The starting design was a 124-residue nanobody set against a largely helical face of its target, a MafI family immunity protein.

Target: MTHDLNMLLEQYNLANYDCDGDFEDYYWSVAEWIGQTVFSHGTIRKHDILELLCDLLEISEDQINVDDVDDFLTEVYEVIE

Starting binder: QVQLQESGGGLEQAGDSLRLSCAASGLTSSRGVMGWFRQAPGKEREFVAYILWSGGLTYYTNSVKGRFTISRDNAKNTVYLQMNSLKPEDTAVYYCARRRKGGPSPTDPSSYYWGQGTQVTVSS

Predicted structure:
Amino acid sequence: MTHDLNMLLEQYNLANYDCDGDFEDYYWSVAEWIGQTVFSHGTIRKHDILELLCDLLEISEDQINVDDVDDFLTEVYEVIE
Amino acid sequence: QVQLQESGGGLEQAGDSLRLSCAASGLTSSRGVMGWFRQAPGKEREFVAYILWSGGLTYYTNSVKGRFTISRDNAKNTVYLQMNSLKPEDTAVYYCARRRKGGPSPTDPSSYYWGQGTQVTVSS
Repeated sequence: MTHDLNMLLEQYNLANYDCDGDFEDYYWSVAEWIGQTVFSHGTIRKHDILELLCDLLEISEDQINVDDVDDFLTEVYEVIE
Repeated sequence: QVQLQESGGGLEQAGDSLRLSCAASGLTSSRGVMGWFRQAPGKEREFVAYILWSGGLTYYTNSVKGRFTISRDNAKNTVYLQMNSLKPEDTAVYYCARRRKGGPSPTDPSSYYWGQGTQVTVSS
């Protein structure tokens, strides 16, 4: 689960990390915490993703591709099912 | 330099309540994760509860759901753990934790800065 979630995060690059395709585990902690959220709450919502990105990466919401989050979540649900 | 100071530990009877506090200093951001872990004698340190600092999303280990409540006061840089319906199994040293920037895992102790711990003892 964590590997698949990390690959989705890197694919979408929601936080616009400037890496020329080398993410160096930048999103790994976000993937771990998405898994923890689903385990603890049974689901995960758009605002949970935004909170996790902001608090784990210590960035503001205006640095996030918010318009892409709904499509990202659709693929997250496919991974956790 | 992040520093965490726990308080509120003590001796309680089963069924009683106790409130832990953790004051944080040296924080450079209004973002991050804080929480509580505990360690019983002869056991590994285990996750109890987390709270996300900006929006307040919370997480609990299964054994404390419905009994413990984590909360925060961002103005005081303080996190609280309200422990209700205490059981002898809750006996442990409770550690306040603040996630390190770049800390990879919710459950890995190396992901966190730690307080010194406060003892909670629950007798039957």

Binding was never measured; every structure and outcome here is a computed prediction. Numbering runs sequentially along each chain, not by an antibody scheme, and swaps always name binder residues.

The binder's CDR2 lay along target E51 and D55, while CDR1 reached the target's E58–S60 loop. Binder V33, Y50, Y59 and P106 gathered around target W33, and R99 in CDR3 spanned target S29 and L56. Each step was compared with the baseline, the best design up to that point.

R99->V replaced an arginine that hydrogen-bonded to target S29 and the backbone of target L56, and also leaned on that leucine. When it was introduced, predicted binding was greatly weakened. No reliable pose emerged, probably because valine could neither reach these partners nor supply the bonds.

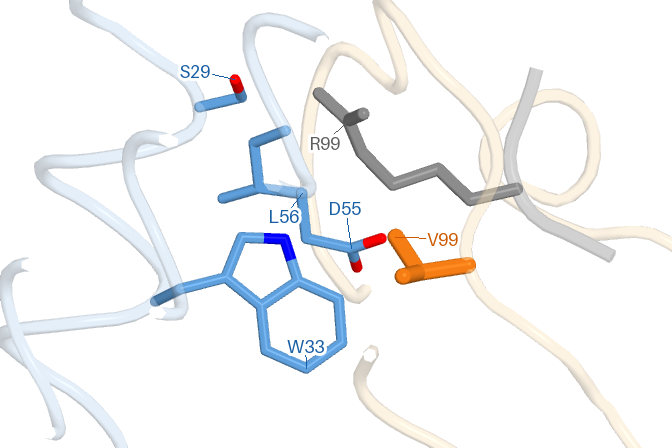
R99->V near target S29, W33, D55 and L56, with the old side chain gray, the new one orange and target residues blue. Dashes in these pictures mark polar contacts in a single prediction; the description keeps to bonds found in a majority of the models.

K101->F changed a CDR3 lysine resting against target E58. Predicted engagement of the target intensified, and this became the baseline. The ring kept that contact and added target F23 and L57, suggesting it had found a hydrophobic patch. Binder W53 also gained a backbone hydrogen bond to target D55.

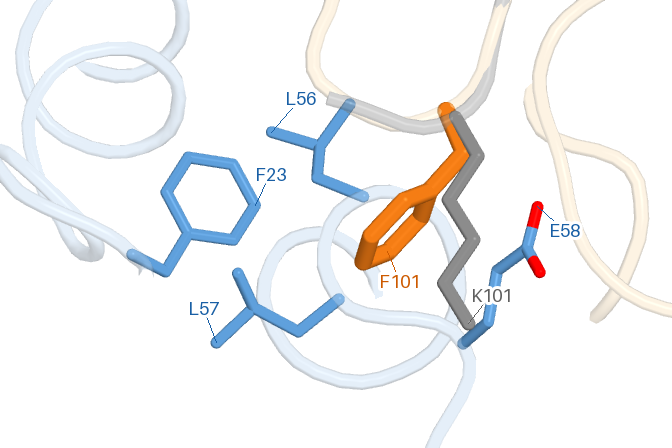
K101->F near target F23, L56, L57 and E58.

L52->F enlarged a CDR2 leucine touching target E51 and L52. Once it was made, the modelled grip was far looser. The ring added target W33, D55 and L56, but binder R31 left target E58 and I59 and formed a salt bridge with target D55. Losing that hold on the loop may have outweighed the added packing.

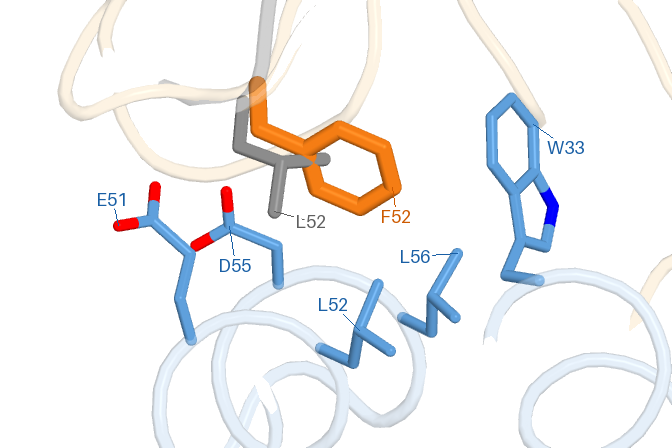
L52->F among target W33, E51, L52, D55 and L56.

G32->V/L52->R/L57->K/P104->Y altered all three binder loops. The glycine's backbone had bonded to target D55, and binder L52 had touched target E51 and L52. Binder L57 had met target H41, D48 and E51, while the proline grazed target W28, S29 and E32. With these swaps, the binder was expected to bind much less tightly. It could not be placed with confidence, and no single swap could be blamed.

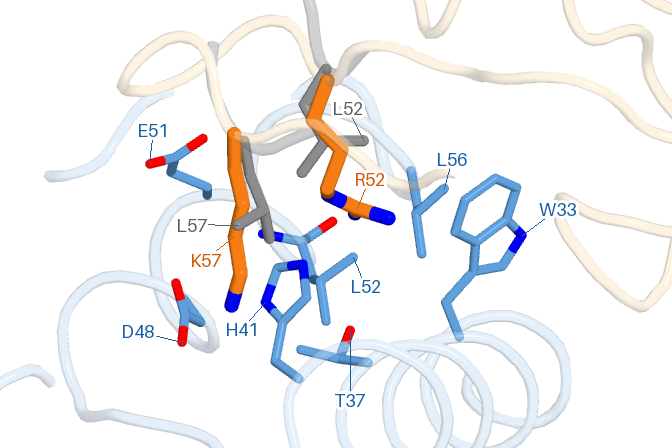
L52->R/L57->K laid onto the earlier pose, near target H41, D48, E51 and L52.

Y50->R exchanged a CDR2 tyrosine lying against target W33. The binder carrying it fell far short of the baseline in predicted binding and had no convincing pose. The tryptophan probably suited an aromatic neighbour better than a flexible, charged one.

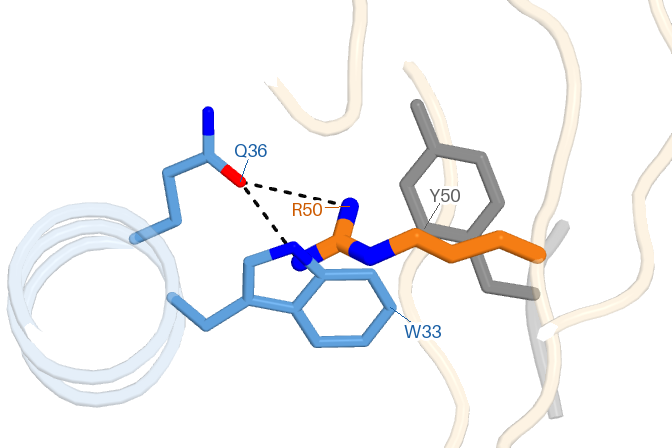
Y50->R beside target W33 and Q36.

R31->D reversed the charge of a CDR1 residue that touched target C54, E58, I59 and S60 and bonded to the target I59 backbone. The variant was modelled as a severely compromised binder, its placement uncertain. A short carboxylate likely lost the bond and was repelled by this acidic surface.

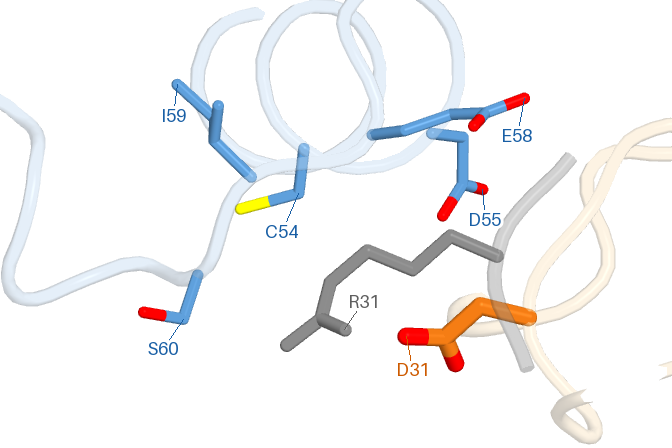
R31->D near target C54, D55, E58, I59 and S60.

L52->K put a positive charge where leucine had met target E51 and L52. When it entered the baseline, computed binding weakened sharply, leaving no dependable pose. Despite the acids nearby, the cost of partly burying a charge may have dominated.

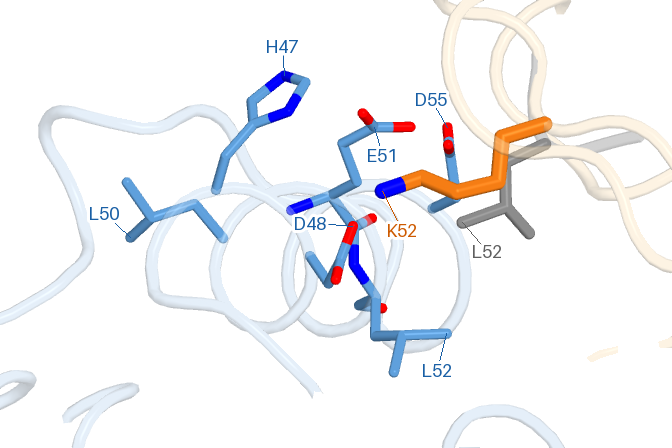
L52->K laid onto the earlier pose, near target D48, E51, L52 and D55.

V33->F enlarged the CDR1 valine beside target W33. Predicted engagement waned steeply. No clear arrangement emerged, perhaps because the space beside the tryptophan was too small for a ring.

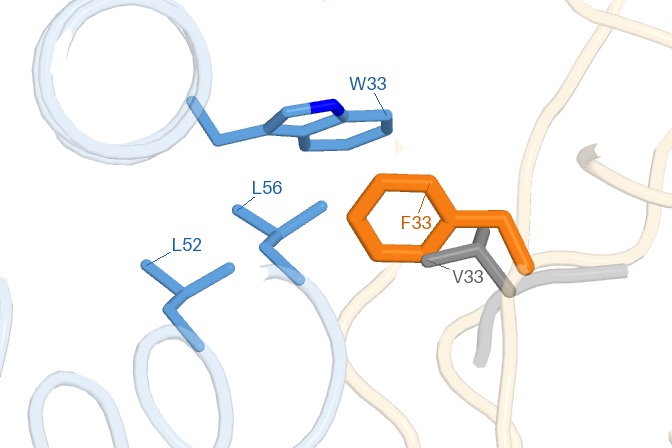
V33->F beside target W33, L52 and L56.

R31->K/L52->F/P104->I/Y112->W changed the arginine on the target's E58–S60 loop, the leucine on target E51 and L52, and two CDR3 residues. Of these, the proline had skimmed target W28, S29 and E32, and the tyrosine target W33. Once the swaps were made, the predicted grip was tighter, and all four were carried forward.

Binder I104 now lay against target W28 and binder W112 against target W33. Binder F52 covered target W33, E51, L52, D55 and L56, while binder K31 held target E58 and I59. Since L52->F alone had scored far worse, its effect may have depended on its companions, though their separate contributions were not isolated.

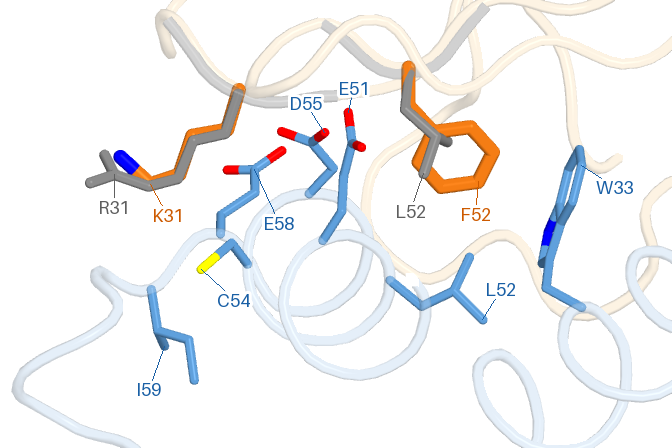
R31->K/L52->F near target W33, E51, L52, D55, E58 and I59.

F52->E placed an acid where the ring had spanned target W33, E51, L52, D55 and L56. With it, the binder was expected to bind far less tightly. There was no trustworthy pose, plausibly because glutamate gave up hydrophobic packing and faced two target acids. Charges of both signs had now fared poorly here.

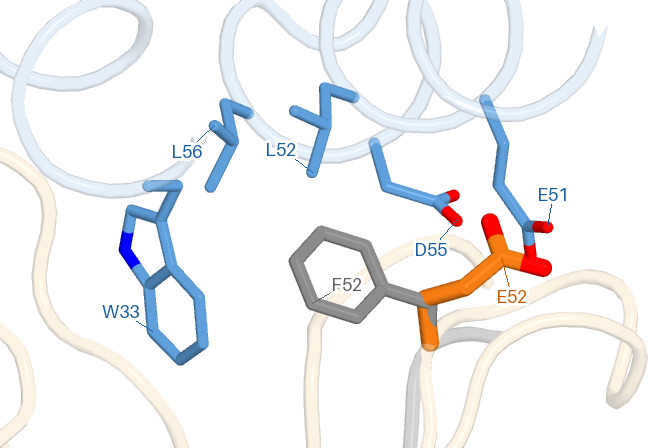
F52->E laid onto the earlier pose, near target W33, E51, L52, D55 and L56.

T58->Y changed a CDR2 threonine whose backbone bonded to target H41. This binder greatly underperformed the baseline in predicted binding. The bond survived, and binder L57 shifted from target D48 to target L52. These modest changes did not explain so large a loss.

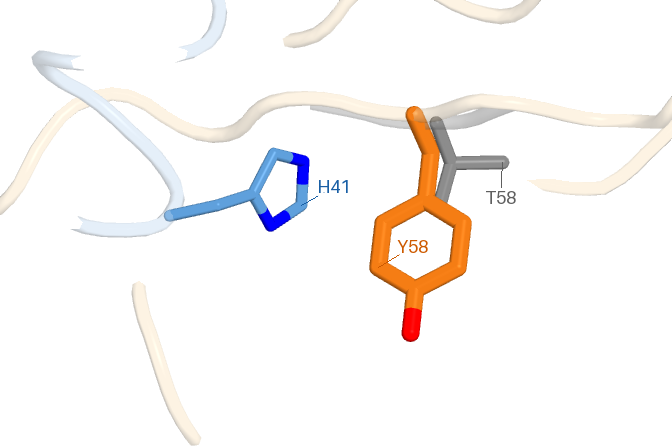
T58->Y beside target H41.

R99->S shortened the arginine linking target S29 and L56. In the prediction, the variant behaved as a compromised binder. Serine made no lasting contact, and binder I104 moved from target W28 to target L56. As with valine on the starting design, lost reach was the likely cause, although the penalty here was smaller.

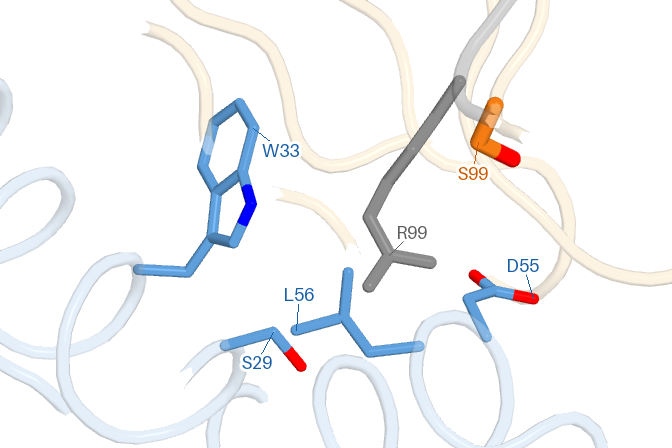
R99->S near target S29, W33, D55 and L56.

W53->K replaced a CDR2 tryptophan that bonded to target D55 through its backbone. When it was introduced, predicted binding fell heavily and the pose became uncertain. Lysine could make the same backbone bond, so the ring may instead have supported the loop's shape.

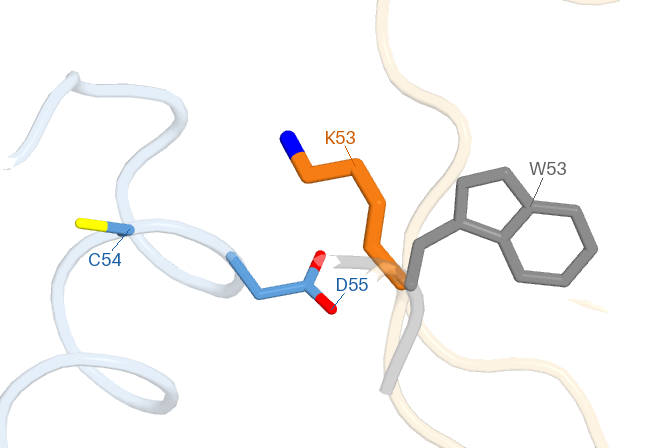
W53->K beside target C54 and D55.

S54->F exchanged a CDR2 serine that bonded to target D55 through both backbone and hydroxyl. Computed engagement waned greatly. The ring reached target L50, E51, C54 and E61, but the hydroxyl bond was gone, as was binder G32's backbone bond to target D55. The extra packing apparently could not replace this polar network.

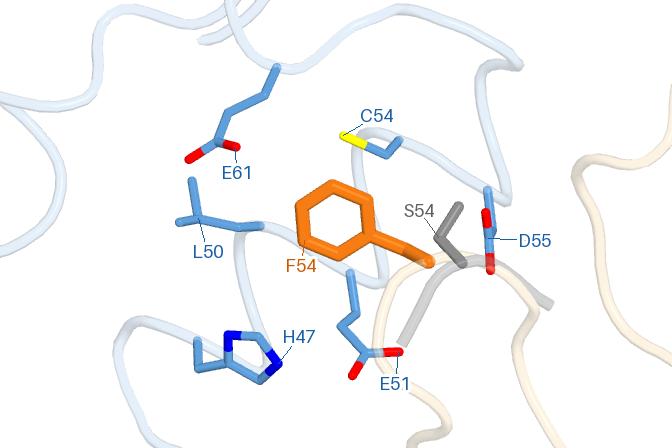
S54->F near target L50, E51, C54, D55 and E61.

Y59->F removed the hydroxyl bonded to target T37 from a CDR2 ring lying across target W33, Q36, T37, S40 and H41. Once it was made, the modelled grip was about as tight as before, and the baseline kept its tyrosine. The ring's packing was intact and seemed to matter more than the hydroxyl.

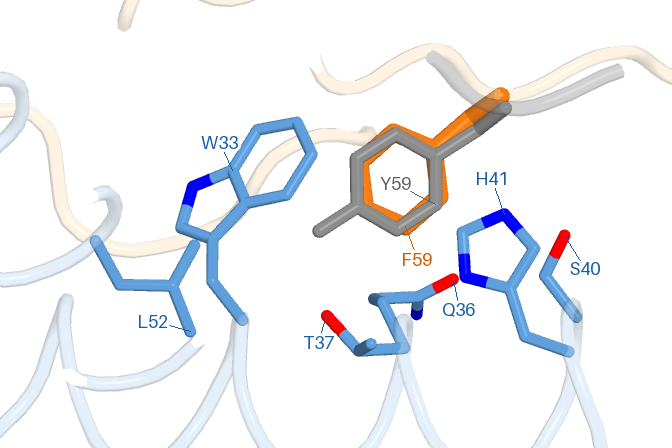
Y59->F against target W33, Q36, T37, S40 and H41.

P106->L replaced a CDR3 proline resting on target W33. With leucine, the binder was expected to bind less tightly. That contact remained, but binder W112, L57 and K65 lost their contacts with target W33, D48 and S40, respectively. Proline's rigidity may have helped seat the wider interface.

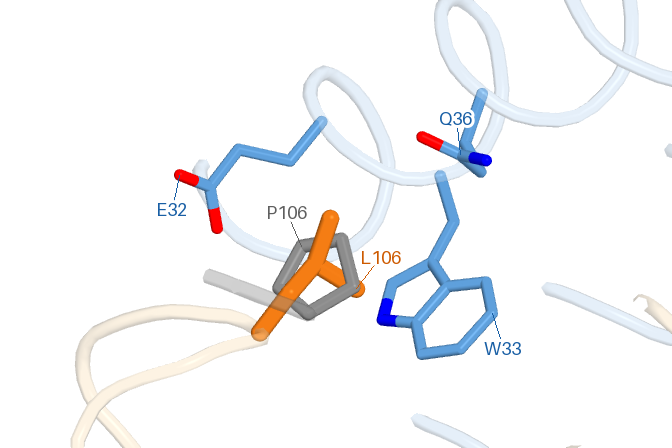
P106->L near target E32, W33 and Q36.

G103->A added a methyl group to a CDR3 glycine that only brushed target S29. The binder carrying it outperformed the baseline in predicted binding, and the swap was kept. Alanine was just as marginal a contact, so the interface did not explain the gain; a less flexible loop was one possibility.

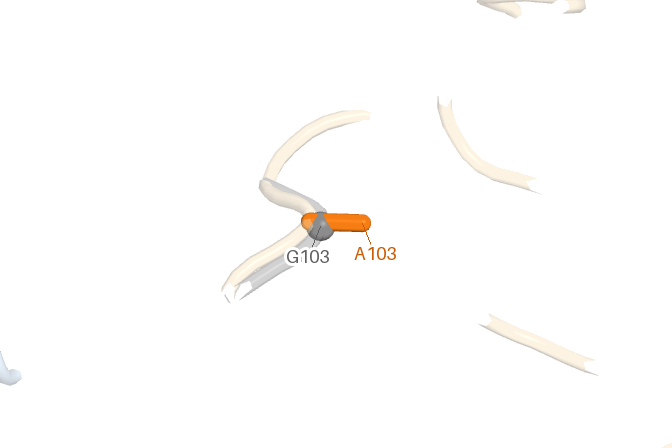
G103->A, with no target residue close enough to be drawn.

The best design carried R31->K/L52->F/K101->F/G103->A/P104->I/Y112->W. It was predicted to bind far better than the start, with a confidently modelled interface.

Final binder: QVQLQESGGGLEQAGDSLRLSCAASGLTSSKGVMGWFRQAPGKEREFVAYIFWSGGLTYYTNSVKGRFTISRDNAKNTVYLQMNSLKPEDTAVYYCARRRFGAISPTDPSSWYWGQGTQVTVSS

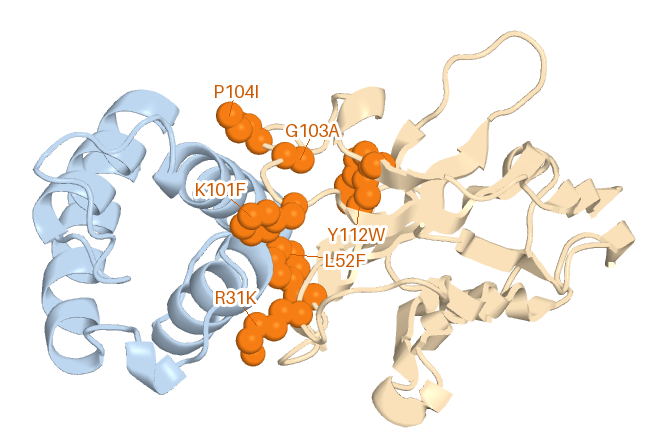
The final complex, with the target pale blue, the binder pale orange and side chains that differ from the start as orange spheres.

Overall, the predictions favored hydrophobic packing around target W33: a small V33, aromatic rings at binder positions 50 and 59, and a rigid P106. They also favored keeping CDR2's hydrogen bonds to target E51 and D55, with a small, polar S54 in the binder and its W53 and T58 unchanged. In CDR3, they preferred the long R99 reaching target S29 and L56, an aromatic F101 against target L57 and E58, and alanine at 103. Binder K31, F52, I104 and W112 were favored as a set, although F52 alone was not.

They disfavored charge at binder position 52, arginine at 50, an acid at 31, a short side chain at 99, and bulky rings at 33, 54 or 58. Acidic as the target was, no step that added positive charge improved predicted binding.